Shaping a nanobody against a RelE/ParE family toxin

The starting design is a nanobody of 122 residues that sits mainly on a helical face of its target, a type II toxin-antitoxin system RelE/ParE family toxin from the Bacteroidota/Chlorobiota group. All structures and outcomes here are computed, with no experiment to check them.

Target: MEYYQEAWDFLMRVDEKTRAKIADNITKASCTLDPKLLKKLTGEVWEFRTLYNSKQYRMLAFWDKRDKEQTLVIATHGFVKKVGKVPQKEIDKTTNIMKEYFNNKK

Starting design: QVQLVESGGGLVQAGGSLRLSCAASGSISGILTIGWYRQAPGKQRELVAVIINRRFKGYADSVEGRSTISSDNAKNTVYLQLSSLKPEDTAVYYCNAVKSDGGGPDSLESYWGQGTQVTVSS

Predicted structure:
Amino acid sequence: MEYYQEAWDFLMRVDEKTRAKIADNITKASCTLDPKLLKKLTGEVWEFRTLYNSKQYRMLAFWDKRDKEQTLVIATHGFVKKVGKVPQKEIDKTTNIMKEYFNNKK
Amino acid sequence: QVQLVESGGGLVQAGGSLRLSCAASGSISGILTIGWYRQAPGKQRELVAVIINRRFKGYADSVEGRSTISSDNAKNTVYLQLSSLKPEDTAVYYCNAVKSDGGGPDSLESYWGQGTQVTVSS
């Protein structure tokens, strides 16, 4: 599991309980395939999901599966989701970061 | 059920260094995060540094490059090393731990120490 700087900045801006809940849910999602915690949005983009204090937190991510012995999960950024679907702009943001990541990593 | 005791504060000249200690005792199993916050007079409490899952370290922009958070798990103690201290670092520094206690949904407990005063003279 690796975090882009924006993903870290999001974690640093939330309060201590919210930070702990998001981190705990990410850890649990690595051990289970619970759609309440981790869900595929489209293509290569995934979301870590946390419901806490009536707010829906999202951490968007993609996978680097090029190492056959290790699959790496890369978190790109986080936000509080409003009612409805994850905005396309957030999905596009992760997609663009992912394209740059694979273009630069050989 | 978790007790946090800060120490290591004091008066220091600008440019100096301090190491703050946070000793944890009690029912410490299940701690998810341990961090340092500070509060200057008339200001809101702000995050300084945090350890997440005893592995991942994060720092506030105001102390990036001037601070190191670390732990000694044998002593159940978390440290904050502050260097290149500035007068604006003057504050009460608080240790925080957040624990999952296995209760109902969203059952998290947040614990705070009493604080240790850091005063940086110009």
């Amino acid at each position: 599991m690796e975090y882009y700087q924006e993903a870290w900045d999001f974690l640093m801006r939330v309060d201590e309980k919210t930070r702990a809940k998001i981190a705990d849910n990410i850890t649990k999602a690595s051990c289970t395939l619970d759609p309440k915690l981790l869900k595929k949005l489209t293509g290569e983009v995934w979301e870590f999901r946390t419901l806490y204090n009536s707010k829906q937190y999202r951490m968007l991510a993609f996978w680097d599966k090029r190492d056959k012995e290790q699959t790496l999960v890369i978190a790109t950024h986080g936000f509080v989701k409003k009612v409805g679907k994850v905005p396309q702009k957030e999905i596009d943001k992760t997609t663009n970061i992912m394209k740059e990541y694979f273009n630069n990593k050989k | 059920q978790v007790q946090l005791v800060e120490s290591g504060g004091g008066l220091v000249q600008a440019g100096g260094s301090l190491r703050l200690s946070c000793a944890a005792s009690g029912s410490i199993s299940g701690i998810l995060t341990i961090g340092w916050y500070r509060q200057a007079p008339g200001k809101q409490r702000e995050l300084v540094a945090v350890i997440i899952n005893r592995r991942f370290k994060g720092y506030a922009d105001s102390v990036e490059g001037r601070s190191t958070i670390s732990s000694d798990n044998a002593k159940n103690t978390v440290y904050l090393q502050l260097s290149s201290l500035k007068p604006e670092d003057t504050a009460v520094y608080y240790c925080n731990a957040v624990k999952s206690d296995g209760g109902g949904p969203d059952s998290l407990e947040s614990y705070w120490g009493q604080g240790t005063q850091v005063t940086v003279s110009s």

Numbering is sequential along each chain, rather than by an antibody scheme. The binder's CDR1 rests on target Ala20 and Asp24, its CDR2 covers target Trp8, Met12 and Arg19, and its CDR3 lies over target Glu16, Lys17, Lys21 and Tyr52. Framework Tyr37 hydrogen-bonds to the target's Arg19. Each round makes substitutions in the template, the best binder so far.

Round 1. Do Asn53→Thr, Lys57→Arg and Ser110→Gly improve binding?

Result: No, predicted binding is about the same. Thr53 loses the hydrogen bond to target Thr27, Gly110 loses the one to target Glu16, and Arg57 only grazes target Trp8, as lysine did. Those bonds may be dispensable, or offset by Tyr37 settling against the target's Glu16. The template stays.

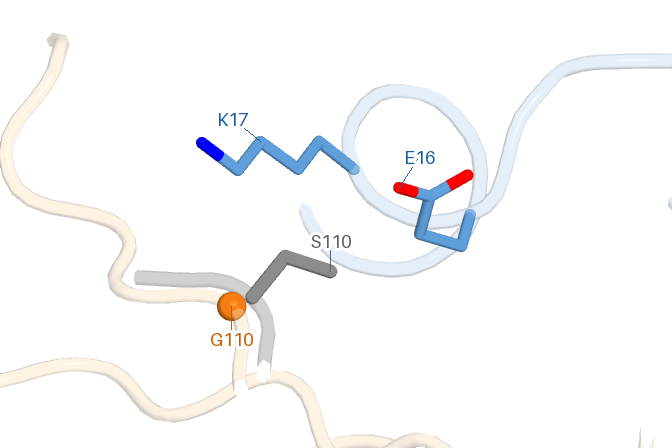
Ser110→Gly beside target Glu16 and Lys17, with the old side chain gray, the new one orange and target residues blue. Each close-up shows one of several predicted models, with close polar atoms joined by dashes; the text goes by what most predictions agree on, which may be fewer bonds.

Round 2. Briefly, what do Thr33→Val, Phe56→Arg and Gly58→Ser do to binding?

Result: They greatly impair it, by prediction. Val33 still touches target Ala20. In CDR2, Arg56 keeps target Trp8 and bonds to the target's Met1 backbone, and Ser58 also meets that tryptophan, while Val50 leaves target Met12. These contacts do not explain so large a drop.

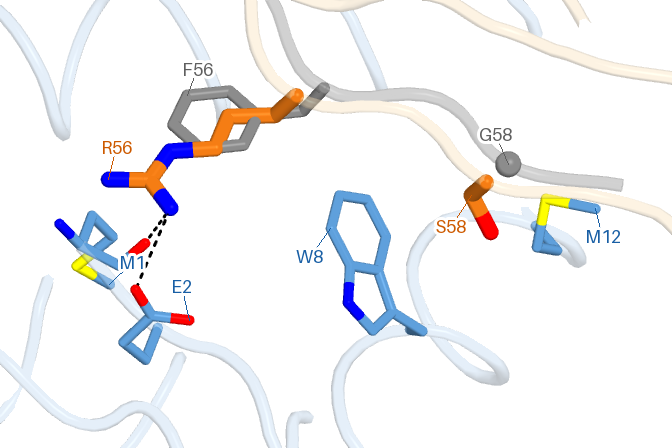
Phe56→Arg and Gly58→Ser with target Met1, Trp8 and Met12.

Round 3. Do Asn96→His, Asp106→Asn and Leu108→Asp disrupt association?

Result: Yes, severely in the model, which finds no reliable placement. In the template's CDR3, Asn96 touches target Glu16, Asp106 touches target Tyr52, and Leu108 nestles among target Lys17, Lys21 and Tyr52. Aspartate may be a poor partner for the lysines' hydrocarbon stems and the tyrosine ring, though blame cannot be assigned.

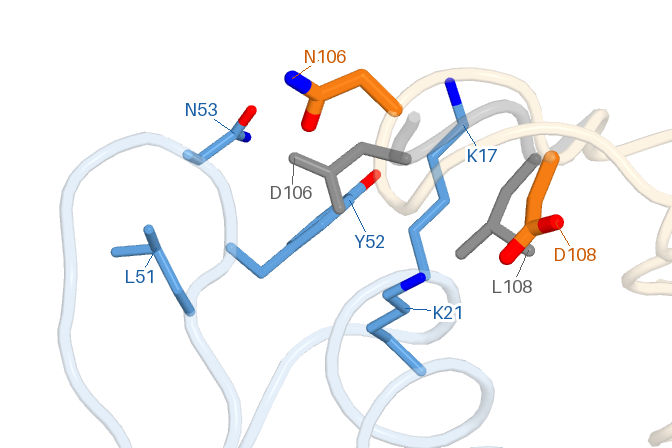
Leu108→Asp and Asp106→Asn, laid onto the template's pose, near target Lys17, Lys21 and Tyr52.

Round 4. Are Phe56→His and Lys57→Thr likely to harm binding?

Result: Yes, they are predicted to be harmful. The binder shifts: His56 touches target Met12 as well as Trp8, Thr57 hydrogen-bonds to target Glu16 and Arg19, and Asn96 loses target Glu16. The new bonds may not repay the rearrangement.

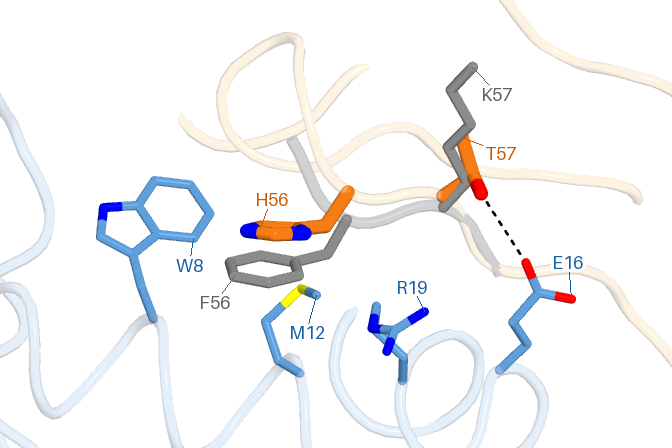
Phe56→His and Lys57→Thr near target Trp8, Met12, Glu16 and Arg19, with the old binder laid onto the new pose.

Round 5. Could you say whether Leu32→Phe, Gly58→Trp and Tyr59→Trp hurt the interaction?

Result: Yes, they are expected to hurt it badly. The variant has no trustworthy pose. Leu32 had fitted against target Ala20 and Asp24, while positions 58 and 59 just brushed target Met12. Larger rings may simply lack room.

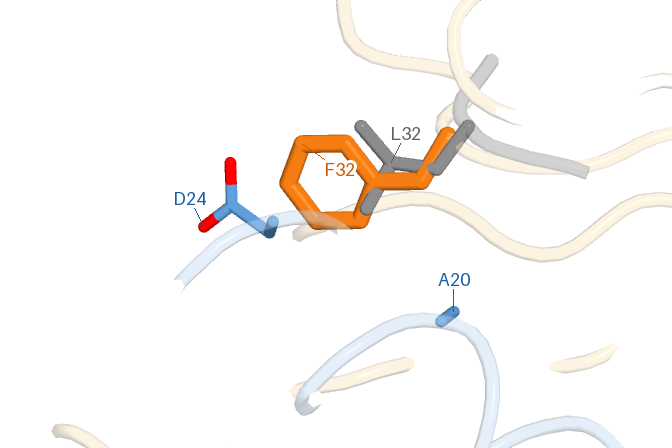
Leu32→Phe beside target Ala20 and Asp24.

Round 6. How do Phe56→Gly, Asn96→Gly and Val98→Met affect the favourability of binding?

Result: Computed favourability falls sharply. Met98 keeps valine's partners, target Glu16 and Ala20, but the glycines give up packing on target Trp8 and Glu16. Tyr37 loses its bond to target Arg19, and Leu47 leaves target Met12. A new salt bridge from framework Arg45 to target Glu16 apparently cannot compensate.

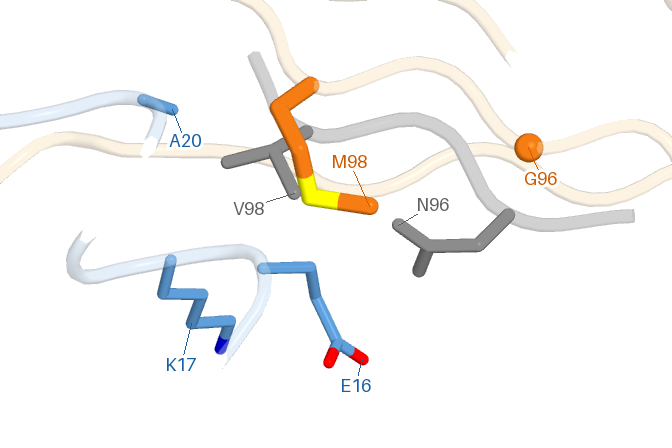
Val98→Met and Asn96→Gly with target Glu16, Lys17 and Ala20.

Round 7. Do Leu32→Phe and Ile52→Val represent an improvement?

Result: No, a large predicted regression. The model cannot place this variant with confidence. Valine shortens a side chain that lay against target Trp8 and Arg19, while phenylalanine may crowd target Ala20. Leu32→Phe also featured in round 5, making it suspect, but it is never tested alone.

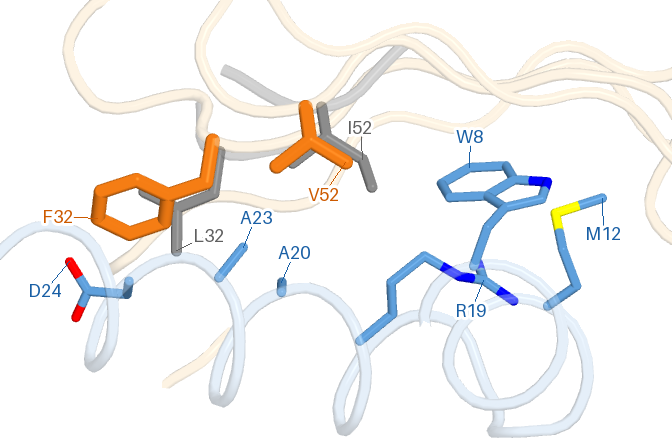
Ile52→Val and Leu32→Phe with target Trp8, Arg19, Ala20 and Asp24.

Round 8. In brief, what do Phe56→Tyr, Val98→Arg and Ser110→Met mean for binding?

Result: Modelled binding is much impaired. No dependable pose emerges. Val98 and Ser110 had sat close against the helix at target Glu16, where long side chains may not fit. Methionine also lacks serine's hydroxyl, and Tyr56 adds one to the ring that met target Trp8.

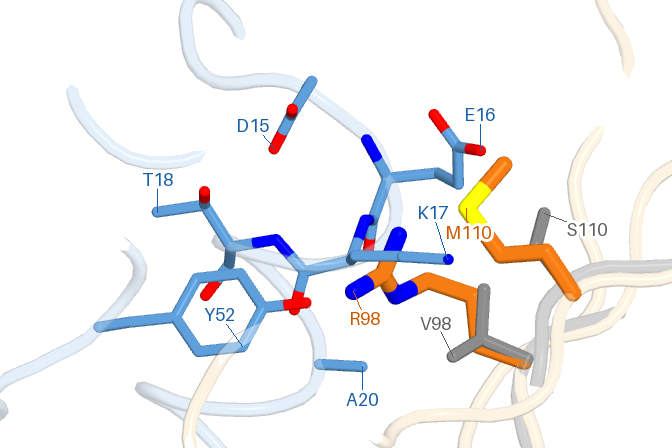
Val98→Arg and Ser110→Met, laid onto the template's pose, near target Glu16, Lys17 and Ala20.

Round 9. Do Phe56→Tyr, Val98→Thr and Asp106→Tyr disrupt association?

Result: Yes, predicted association weakens. On the target, Tyr56 moves from Trp8 to Met1, Thr98 from Glu16 to Lys17 while keeping Ala20, and Tyr106 from Tyr52 to Lys21. The new partners seem a poorer exchange. The starting design remains the template.

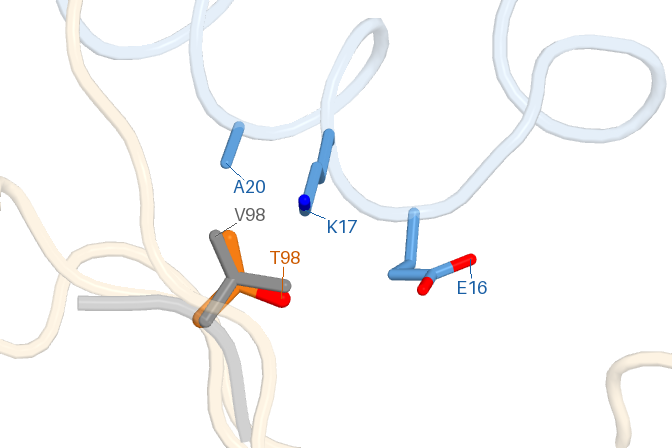
Val98→Thr beside target Glu16, Lys17 and Ala20.

Round 10. Are Phe56→Asn and Ser100→Arg likely to be harmful?

Result: No, they are predicted to be beneficial. Asn56 keeps target Trp8, adds target Tyr3 and hydrogen-bonds to the target's Met1 backbone. In CDR3, where serine had no lasting contact, Arg100 reaches target Asp24 to form a salt bridge. Either could explain the gain, despite Val50 leaving target Met12. This becomes the template.

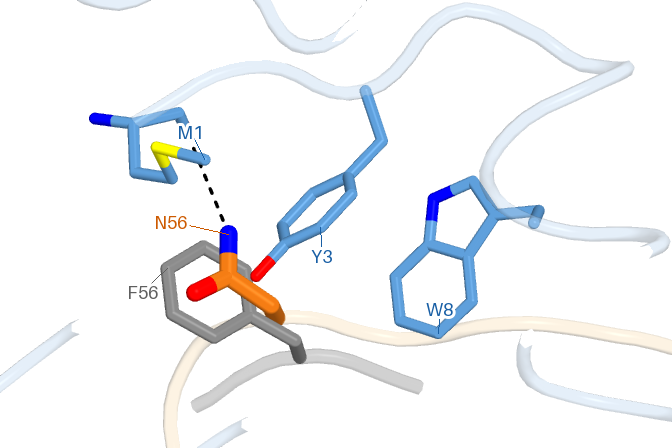
Phe56→Asn with target Met1, Tyr3 and Trp8.

Round 11. Would you expect Asn56→Leu and Pro105→Gly to hurt the interaction?

Result: No, in the model it stays about the same. Leu56 retains only target Trp8, suggesting that the bond to target Met1 is not essential. Position 105 loses its backbone bond to target Lys21, but Asp106 takes that over, and Val50 regains target Met12. Neither substitution is kept.

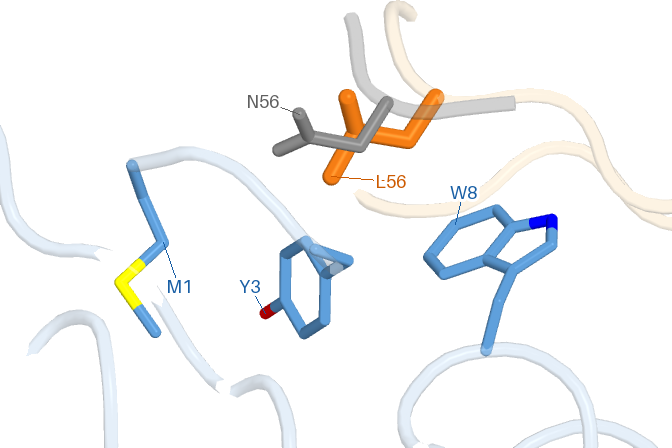
Asn56→Leu with target Met1, Tyr3 and Trp8.

Round 12. How is the favourability of binding affected by Thr33→Ile and Asn56→Gly?

Result: It is computed to go down. Ile33 adds target Arg19 to its contact with target Ala20, but Gly56 abandons target Met1 and Tyr3 and scarcely reaches Trp8. Asn53 also loses its bond to target Thr27. As in round 6, stripping position 56 of its side chain may be costly.

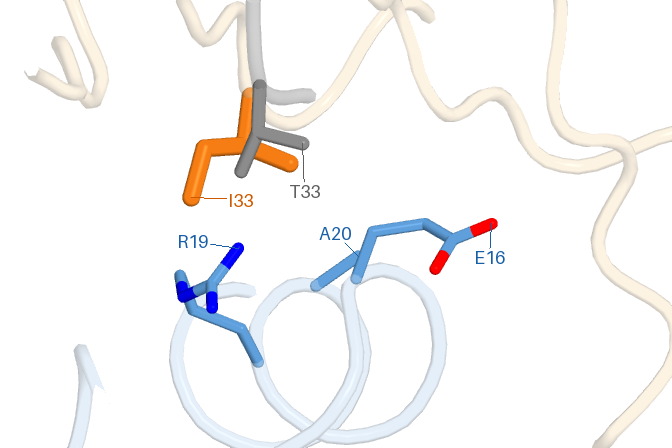
Thr33→Ile beside target Glu16, Arg19 and Ala20.

Round 13. Do Gly30→Ser, Ile34→Val and Lys57→Thr improve binding?

Result: Yes, an improvement is predicted. Neither CDR1 position holds a steady target contact before or after. Position 57, which only skimmed target Trp8, now makes a backbone hydrogen bond to it. The same threonine accompanied a loss in round 4, so any benefit may depend on its neighbours. All three enter the template.

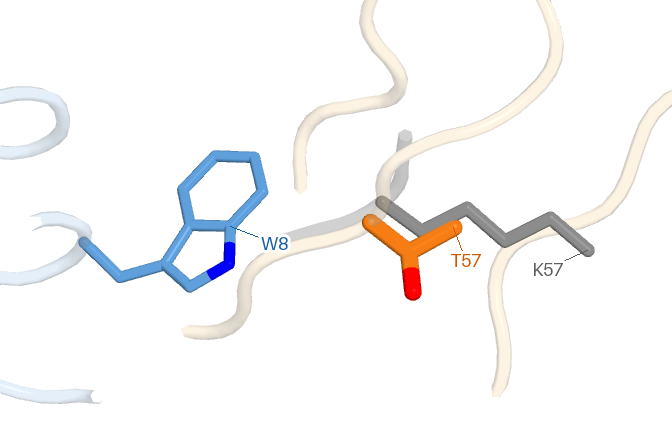
Lys57→Thr beside target Trp8.

Round 14. Briefly, how does binding fare with Asn56→Trp and Thr57→Phe?

Result: It is impaired in the prediction. Trp56 still touches target Met1, Tyr3 and Trp8, but both positions lose their hydrogen bonds. Val50 slips off target Trp8 and Ile52 off target Ala23, suggesting that the bulky pair unseats CDR2. The template stays.

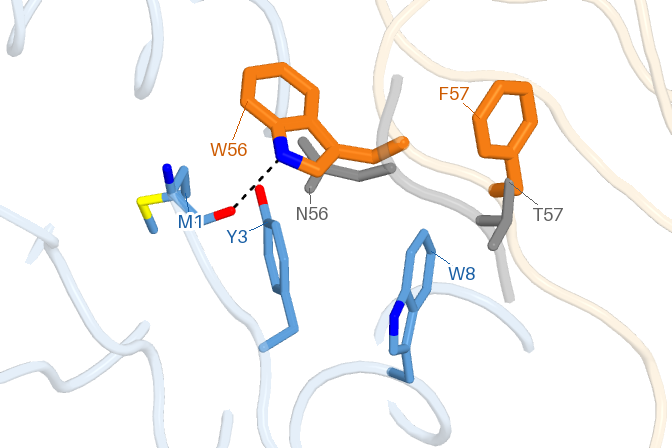
Asn56→Trp and Thr57→Phe with target Met1, Tyr3 and Trp8.

Round 15. Do Ile31→Phe and Asp101→Gly disrupt association?

Result: No, predicted association is promoted. Neither position steadily touches the target, old or new, so the effect is presumably indirect, perhaps through the shape of CDR1 and CDR3. Thr33 gains target Arg19 as Val50 loses it, Ile52 gains target Tyr3, and Asn53 bonds to the target's Ala23 backbone. Both substitutions are carried forward.

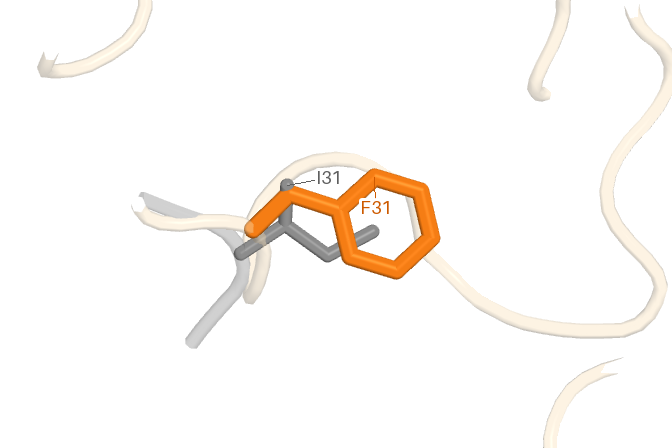
Ile31→Phe, with no target residue close enough to draw.

Round 16. Are Ile52→Gln and Asn96→Ser likely to harm binding?

Result: Yes, the model expects harm. Gln52 hydrogen-bonds to target Tyr3 but loses isoleucine's packing on target Arg19, and the shorter Ser96 hardly reaches target Glu16. Thr33 also leaves target Arg19, and Asn53 leaves target Ala23. A polar bond seems a poor trade for that close fit.

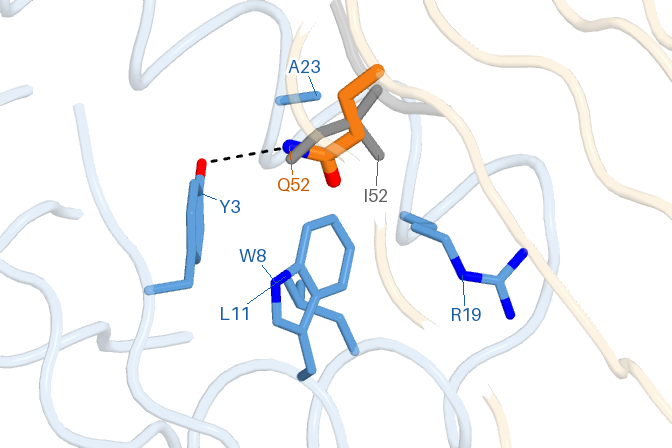
Ile52→Gln among target Tyr3, Trp8, Arg19 and Ala23.

The best design comes from round 15. It carries Gly30→Ser, Ile31→Phe, Ile34→Val, Phe56→Asn, Lys57→Thr, Ser100→Arg and Asp101→Gly, and is predicted to bind far better than the start, with a confidently modelled interface.

Final design: QVQLVESGGGLVQAGGSLRLSCAASGSISSFLTVGWYRQAPGKQRELVAVIINRRNTGYADSVEGRSTISSDNAKNTVYLQLSSLKPEDTAVYYCNAVKRGGGGPDSLESYWGQGTQVTVSS

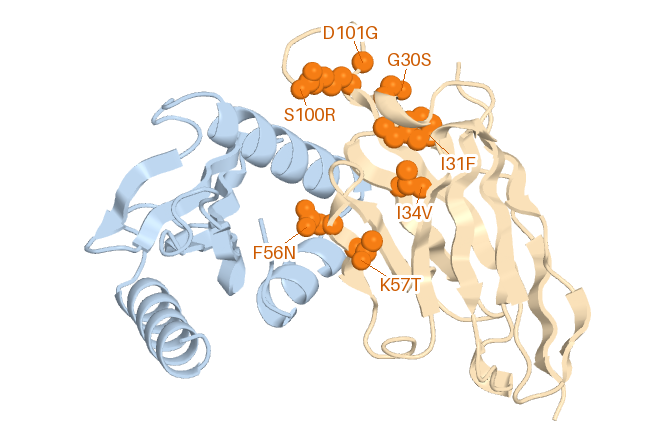
The final complex, with the target pale blue, the binder pale orange and side chains that differ from the start as orange spheres.

Since substitutions always came in groups, lessons about single positions are inferences. The predictions favor a snug aliphatic core: Leu32 and Val98 on target Ala20, Ile52 among target Tyr3, Trp8, Arg19 and Ala23, and Leu108 against target Lys17, Lys21 and Tyr52. Position 56 appears to suit a medium side chain, asparagine or leucine, on target Trp8.

Around that core, the favored design places polar groups: Tyr37 at target Arg19, Asn53 at target Ala23 and Thr27, Asn96 and Ser110 at target Glu16, and salt bridges from Arg100 to target Asp24 and Asp106 to target Lys21. Loop residues outside the contact surface may matter too. The predictions argue against large rings at binder positions 32 and 56 to 58, glycine at 56, long side chains at 98, and trading core packing for polar or charged groups.